# Design review of a minibinder against CyaY

The target was the iron donor protein CyaY from Acidobacteriota.

Target sequence: MDEQEFKSRADEALQEICEAVNEAAEDYEGFEADFSSGALAVEFDAPPAKFVVSPNTPVRQVWVSAHTRSFKLDWNAEREEFVFAETNQTLLELIEWAIGKQIGREVVL

Starting binder sequence: GKSKEELLAEQRKYLAELKALIEAGAPVSALEEVVQLIFKAKMAFLDDYGMKGLVSEEERIESRSIFFEVMGLYKAYKASQ

A model of the two together, with the target as the first chain:
Amino acid sequence: MDEQEFKSRADEALQEICEAVNEAAEDYEGFEADFSSGALAVEFDAPPAKFVVSPNTPVRQVWVSAHTRSFKLDWNAEREEFVFAETNQTLLELIEWAIGKQIGREVVL
Amino acid sequence: GKSKEELLAEQRKYLAELKALIEAGAPVSALEEVVQLIFKAKMAFLDDYGMKGLVSEEERIESRSIFFEVMGLYKAYKASQ
């Protein structure tokens, strides 16, 4: 995957997740997402927490920081998703897990 | 703790219980209790196994599929009340 295609795919993915998280936040309150400067942040009120999703262009990966862990996701062209190869979870599935763990309730993005 | 097989079986069981409550016309609060039980089983399955790479792709897909069905049934029932 060349640099420009990676940047486009990463930007699109993060934008879509930002919209999904903010839509879910209407139902659950207490968290919100912001996508700016090419990175996504999901912030929680109580207890305070912040998850960060950012592209790492040199390695063509999307990196997720949540729950004191770091996840490095590669583009899977067949699935058209960023995937955490160790578990086969998509970026969306990973964020769903992270939010659900944080708020103690299920979120479907 | 419980094995991944036990946690997946719990998710199947709670889906069946949710369907039975819907058929019986149970109050929404009874469905909420079952949804919370499946959420706990799903989170334990993910935390102890899934997020550690210890489940098969088939197991991952089944757990996700069960949860989507649970939430779909619960939301539809709640809207009908």

All structures and binding effects described here were predicted by computation, and none was measured.

## 1. F39L

F39L, in the binder's second helix, was strongly disfavored by the calculation relative to the starting design, which served as the first reference. F39 had lain against target residues G100, G104, R105 and E106, whereas the mutant could not be placed reliably on the target. Glycines leave the backbone exposed, and a flat aromatic ring probably covered that surface better than a smaller, branched leucine could.

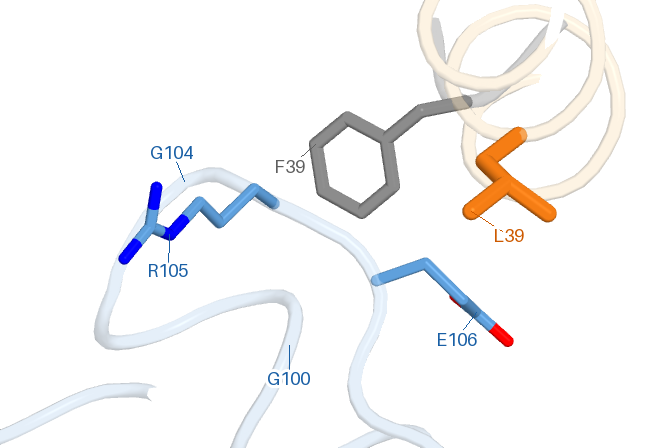
F39L beside target G100, G104, R105 and E106, with the old side chain in gray, the new one in orange and target residues in blue. Here and below, any dashes link polar atoms that lie close in one sampled model; the description keeps to bonds found in a majority of the models.

## 2. M51H

M51H, also in helix 2, was predicted to be very harmful. The methionine had rested against target F71, Q89, L94 and W97, with a backbone hydrogen bond to target R69. No dependable model of the complex emerged with histidine. A rigid, polar ring was presumably a poor substitute for a flexible nonpolar chain in this largely hydrophobic site.

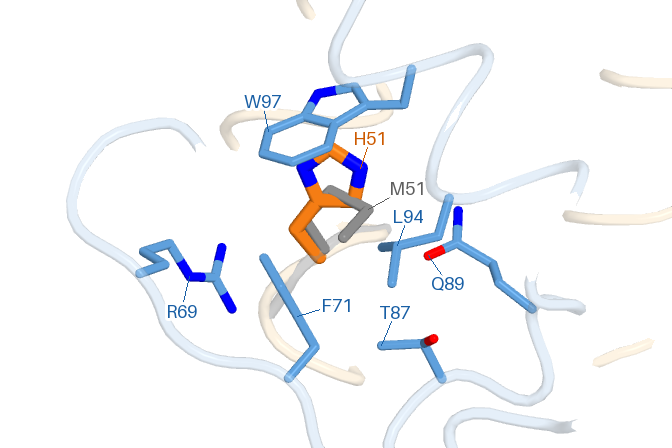
M51H laid onto the reference pose, with target R69, F71, Q89, L94 and W97.

## 3. E57S

The calculation disfavored E57S, a mutation in helix 3. Serine preserved the hydrogen bond that glutamate had made to target N88. Elsewhere, binder Q36 gained a hydrogen bond to the backbone of target G104, while binder M51 lost touch with target L94. Bonding to N88 was apparently not enough, and the cost may have come from the missing negative charge or the looser packing at M51.

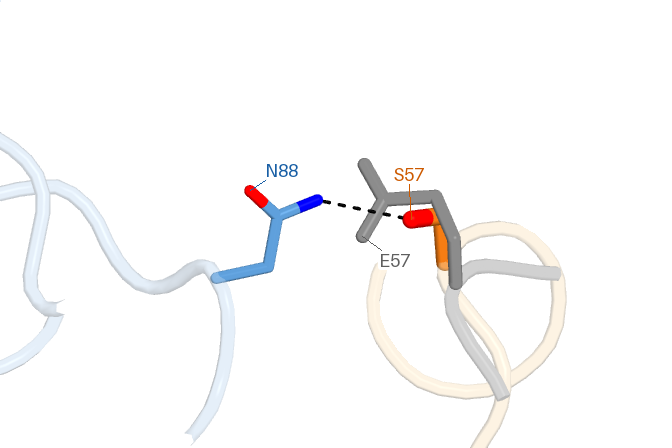
E57S next to target N88.

## 4. L46D

L46D, in helix 2, was heavily disfavored. Both the leucine and the aspartate touched target W97, but in the mutant binder M51 lost its backbone hydrogen bond to target R69 and its contact with target L94. A new contact between binder F67 and target V107 did not compensate. The likely problem was the cost of stripping water from a carboxylate to hold it against a tryptophan ring.

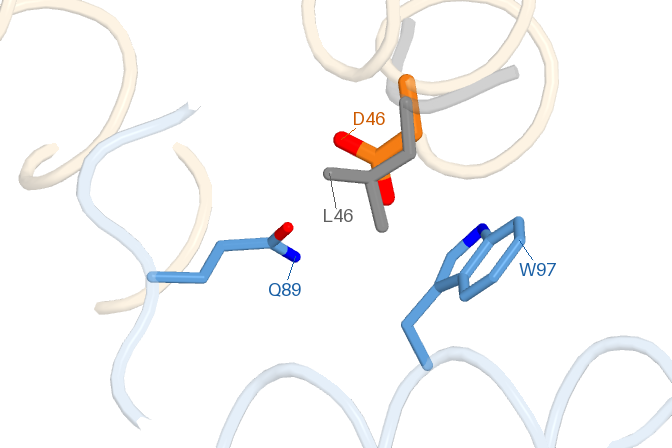
L46D with target Q89 and W97.

## 5. M43V

The prediction for M43V was one of severe harm. From helix 2, M43 had reached target W97 and K101, and with valine the binder had no credible docked position. Valine is hydrophobic too, but it is short and branches next to the backbone, so it may have lacked the necessary reach. It is also generally less suited to a helix than methionine.

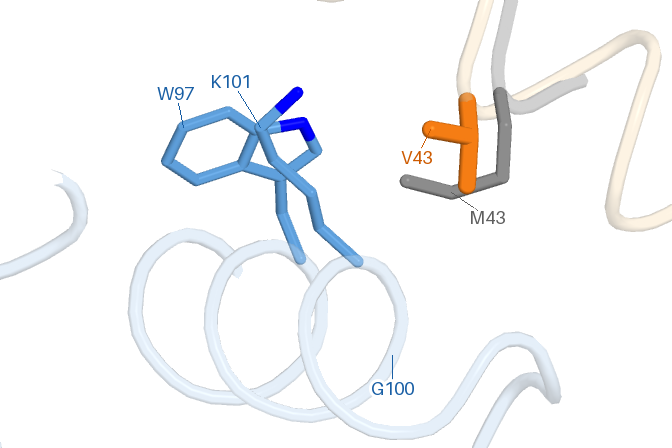
M43V near target W97, G100 and K101.

## 6. E57V

E57V was strongly disfavored by the calculation. The glutamate had been hydrogen-bonded to N88 in a target loop, which a valine side chain cannot do. The modelled complex was too uncertain for new contacts to be read. Taken with the milder setback for serine, this suggested that the position needed a polar group.

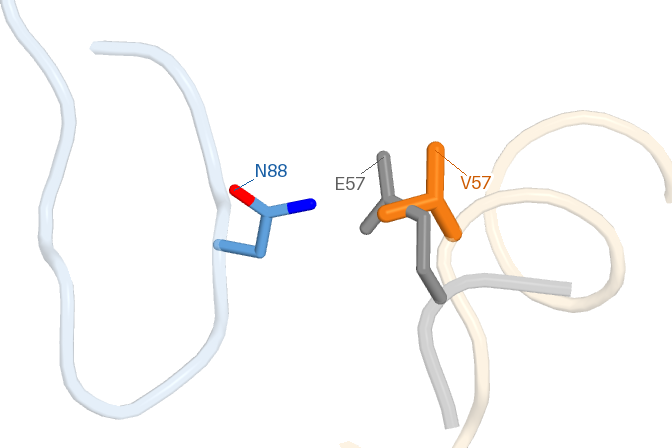
E57V alongside target N88.

## 7. R60L

R60L, in helix 3, was predicted to do great harm. R60 had formed a salt bridge with target E93 and leaned on target N88, although it also lay near the like charge of target R79. Leucine removed that possible repulsion, yet the mutant found no convincing binding arrangement. The arginine's reach and its pairing with E93 probably outweighed the drawback of a positive neighbor.

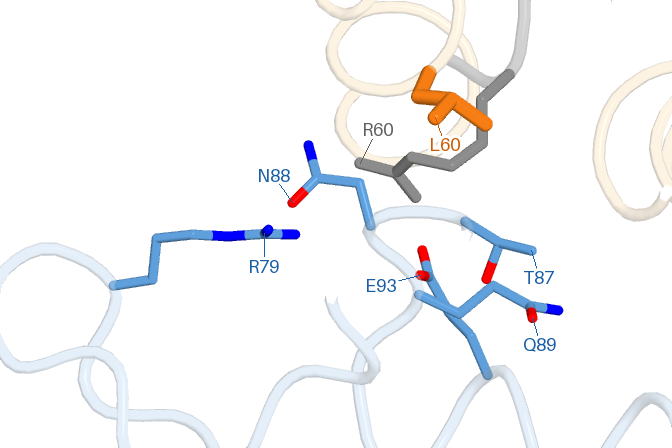
R60L among target R79, T87, N88, Q89 and E93.

## 8. E57D

E57D was favored by the calculation, and this mutant became the reference. Aspartate kept the hydrogen bond to target N88 and also settled against that residue. The gain came despite the loss of binder M51's backbone hydrogen bond to target R69 and binder R64's salt bridge with target E93. Unlike serine or valine, aspartate retained the carboxylate, and its shorter chain plausibly fitted N88 more snugly with less flexibility to give up.

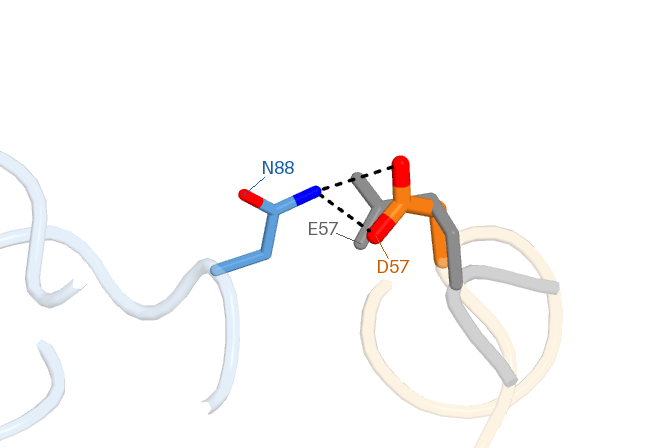
E57D beside target N88.

## 9. G50H

Added to the E57D reference, G50H was predicted to be highly harmful. G50, in helix 2, had only grazed target T87, and the histidine mutant gave no trustworthy complex. So faint a contact did not explain the result. There may have been no room for a bulky side chain, or the binder may have needed a backbone shape that glycine adopts most easily.

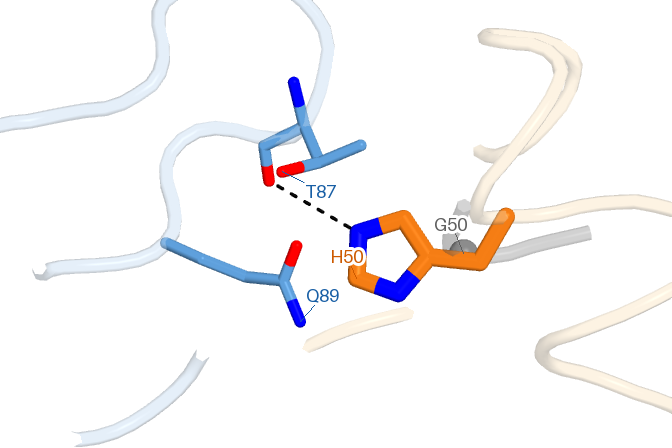
G50H with target T87 and Q89.

## 10. F67H

The calculation strongly favored F67H, which was carried forward with E57D. In helix 3, phenylalanine had contacted target E106 and V108. Histidine gave up V108 but stayed against E106 and formed a hydrogen bond with it, and binder Q36 gained a hydrogen bond to the backbone of target G104. A ring able to donate a hydrogen bond seemed a better partner for glutamate than a nonpolar one. The Q36 bond had also appeared in the disfavored E57S mutant, so it did not by itself guarantee a gain.

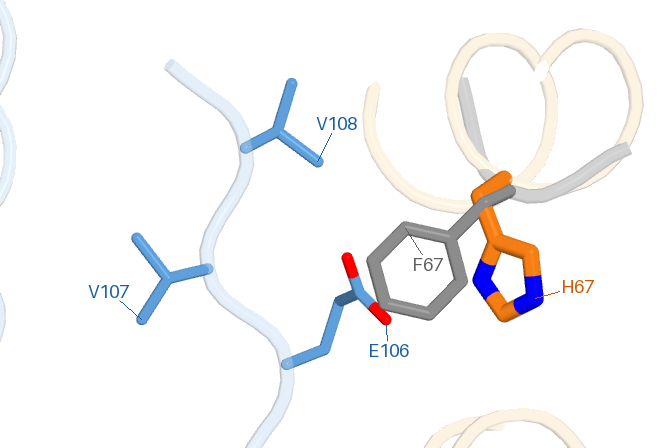
F67H next to target E106, V107 and V108.

## 11. D47W

D47W was very harmful in the prediction. From helix 2, D47 had made a hydrogen bond to target W97 and a salt bridge with target K101. With tryptophan there, the binder's placement became unreliable. The mutation removed the carboxylate behind those interactions and added a large ring, so lost polar pairing, crowding or both could have been responsible.

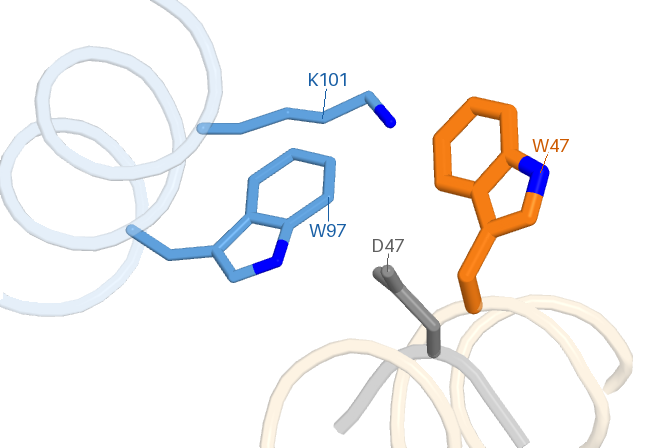
D47W near target W97 and K101.

## 12. F68K

F68K was predicted to be helpful, and it joined E57D/F67H in the reference. Lysine maintained this helix 3 position's contact with target V108, and binder K42 gained a hydrogen bond to the backbone of target V107. The lysine's hydrocarbon stem apparently sufficed to cover the valine. Its charged tip may also have suited the surrounding water and this acidic target better than a phenyl ring, although it formed no salt bridge in the model.

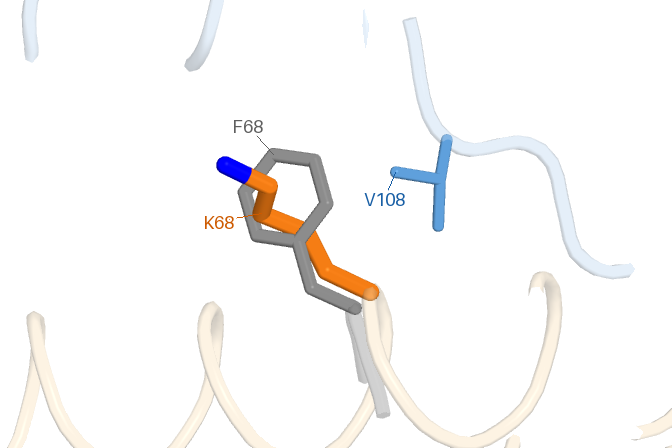
F68K alongside target V108.

## 13. D57L

Against the E57D/F67H/F68K reference, D57L was strongly disfavored. Leucine lost the aspartate's hydrogen bond and packing with target N88 and merely brushed target R79. Binder M51 also parted from target L94, and binder K68 from target V108, though binder R64 regained its salt bridge with target E93. As with valine, a nonpolar side chain seemed unable to secure this loop, and the changes extended to other parts of the interface.

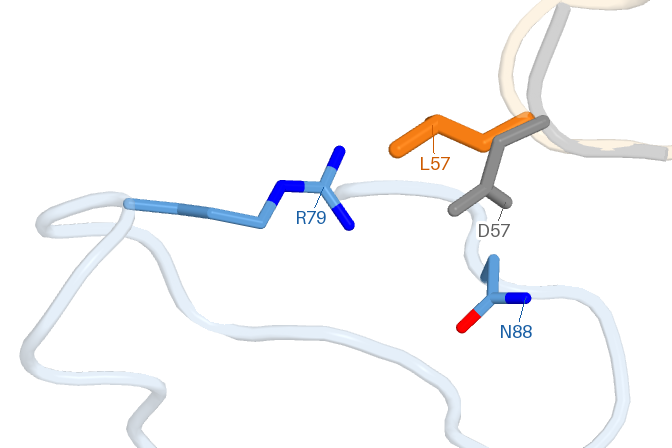
D57L with target R79 and N88.

## 14. M51T

M51T was disfavored by a wide margin. In the reference, M51 touched target F71, L94 and W97, and of these threonine reached only W97. Binder D57 also stopped packing against target N88. A short, partly polar side chain most likely left much of the hydrophobic site unfilled.

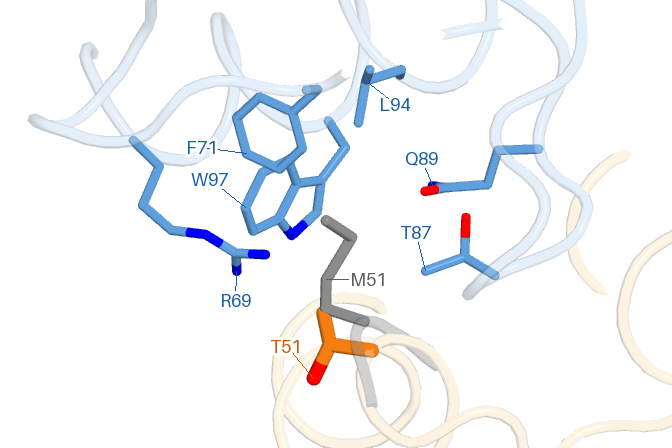
M51T in the region of target F71, Q89, L94 and W97.

## 15. M51I

M51I was predicted to be harmful, though less so than M51T. Isoleucine held on to target F71 and W97 but lost the methionine's contact with target L94. Its nonpolar character probably explained why it suffered less than threonine or histidine. Its branched shape, however, appeared to deny it the reach of methionine, which stayed in the reference.

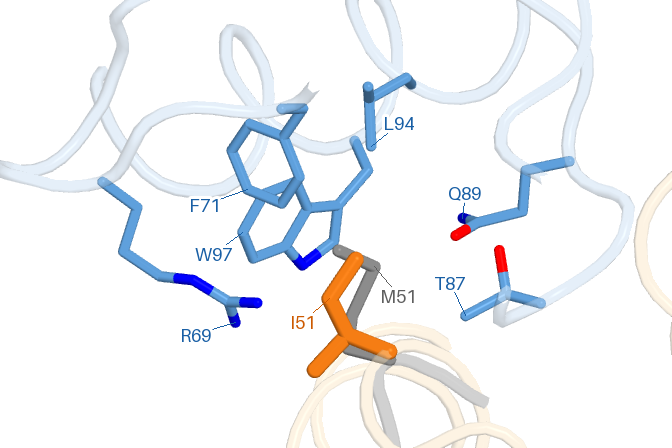
M51I shown with target F71, Q89, L94 and W97.

## 16. K75R

K75R, in helix 3, was predicted to be harmless but brought no clear benefit, so the lysine was kept. Each side chain formed a salt bridge with target D27. The site seemed to accept either long, positively charged residue, with no evident reward for arginine's broader head group.

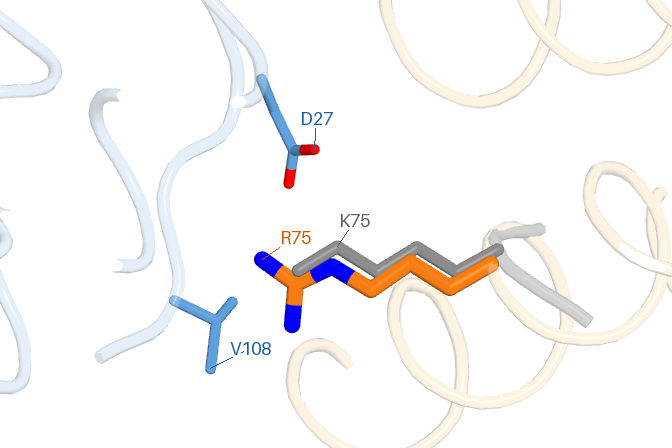
K75R with target D27 and V108.

## 17. F39Y

The calculation was essentially indifferent to F39Y, and the reference stood. Tyrosine covered target G100, G104, R105 and E106 as phenylalanine had, and added a hydrogen bond to the backbone of G100. That bond may only have repaid the cost of taking the hydroxyl out of water. Set beside F39L, the result pointed to the aromatic ring as the important feature.

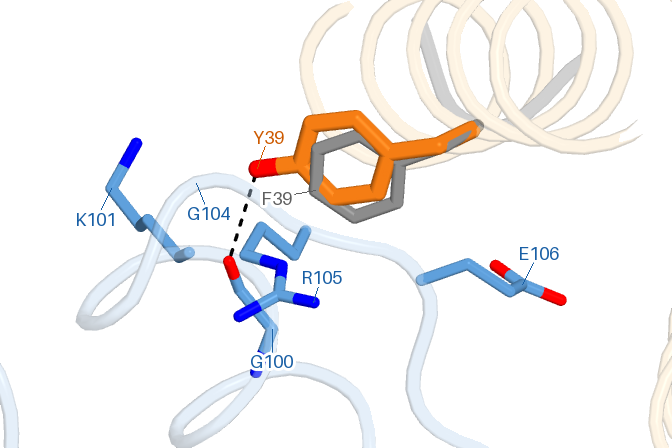
F39Y beside target G100, K101, G104, R105 and E106.

## 18. M43K

M43K was disfavored by the calculation. Lysine left the methionine's partners, target W97 and K101, and lay against target E106 instead. Along helix 2, binder V35 lost its contact with target E106, binder Q36 its hydrogen bond to target G104, and binder F39 its contact with target G100. New packing by binder R64 on target V108, and by binder H67 on target V107 and V108, did not make up the difference. Repulsion from K101 may have turned the lysine away. Together with M43V, this implied a need for both length and nonpolar character.

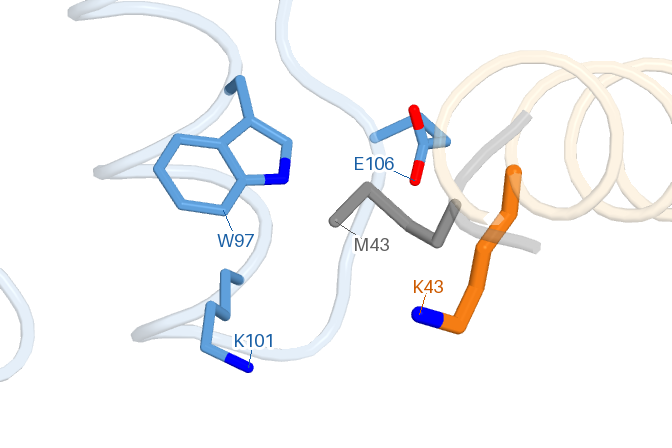
M43K near target W97, K101 and E106.

## 19. R60V

R60V was predicted to be severely harmful and was not kept. In the reference, R60 lay against target N88 and Q89, hydrogen-bonded to the N88 backbone and paired with target E93. Valine made only glancing contact with target T87 and N88. Binder V35 and D57 lost their packing on target E106 and N88, respectively, and binder K42 lost its hydrogen bond to target V107. Binder R64 took up a salt bridge with E93 without rescuing the mutant. Like leucine, valine seemed to lack the length and polarity to link the target's loop and helix.

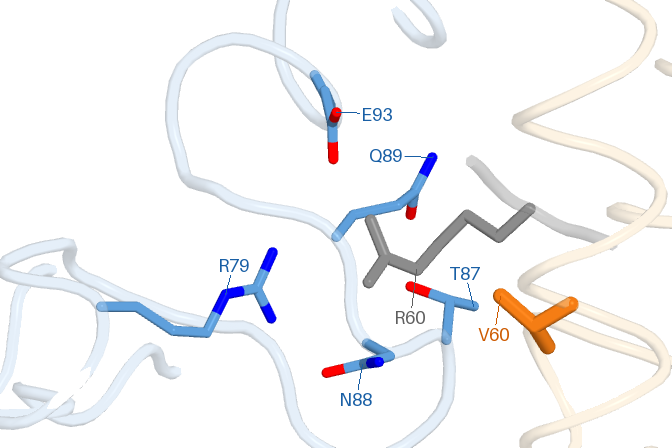
R60V among target R79, T87, N88, Q89 and E93.

## The final design and what the predictions favored

The best design overall was E57D/F67H/F68K, which the calculation strongly favored over the start. All three mutations lay in helix 3, and F67H gave the largest predicted step.

Final binder sequence: GKSKEELLAEQRKYLAELKALIEAGAPVSALEEVVQLIFKAKMAFLDDYGMKGLVSDEERIESRSIHKEVMGLYKAYKASQ

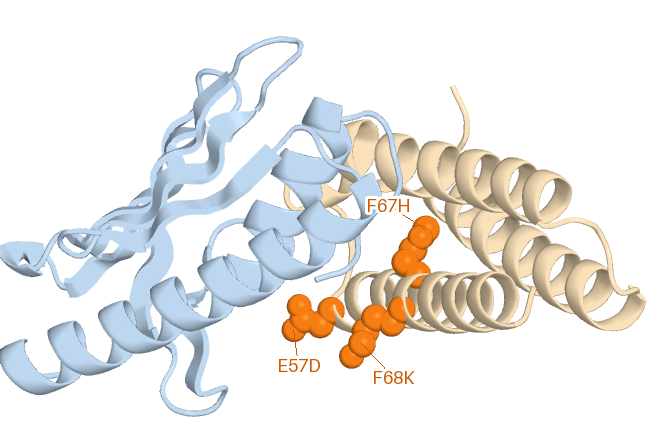
The whole final complex, with the target in pale blue, the binder in pale orange and the side chains changed by E57D/F67H/F68K as orange spheres.

On binder helix 2, the predictions favored a closely fitted, mostly nonpolar face. Position 39 called for an aromatic ring, phenylalanine or tyrosine, over target G100 and G104. Around target W97, the preferred binder residues were leucine at 46 and long, flexible methionines at 43 and 51, the latter also reaching target F71 and L94. Aspartate at 47 supplied polar links to target W97 and K101, and glycine was preferred to histidine at 50.

On helix 3, the predictions favored polar and charged side chains. These were aspartate at 57 for target N88, arginine at 60 for target N88 and E93, histidine at 67 for target E106, lysine at 68 beside target V108, and lysine or arginine at 75 for target D27. Binder K42 and R64 also formed salt bridges with the target's acidic surface, and binder V35, Q36 and M71 met its C-terminal loop, but these positions were never mutated and their importance remained untested.

The changes to avoid, according to the predictions, were shorter, branched side chains at binder positions 39, 43 and 51, charged or polar groups at 43, 46 and 51, bulky rings at 47 and 50, and nonpolar residues at 57 and 60.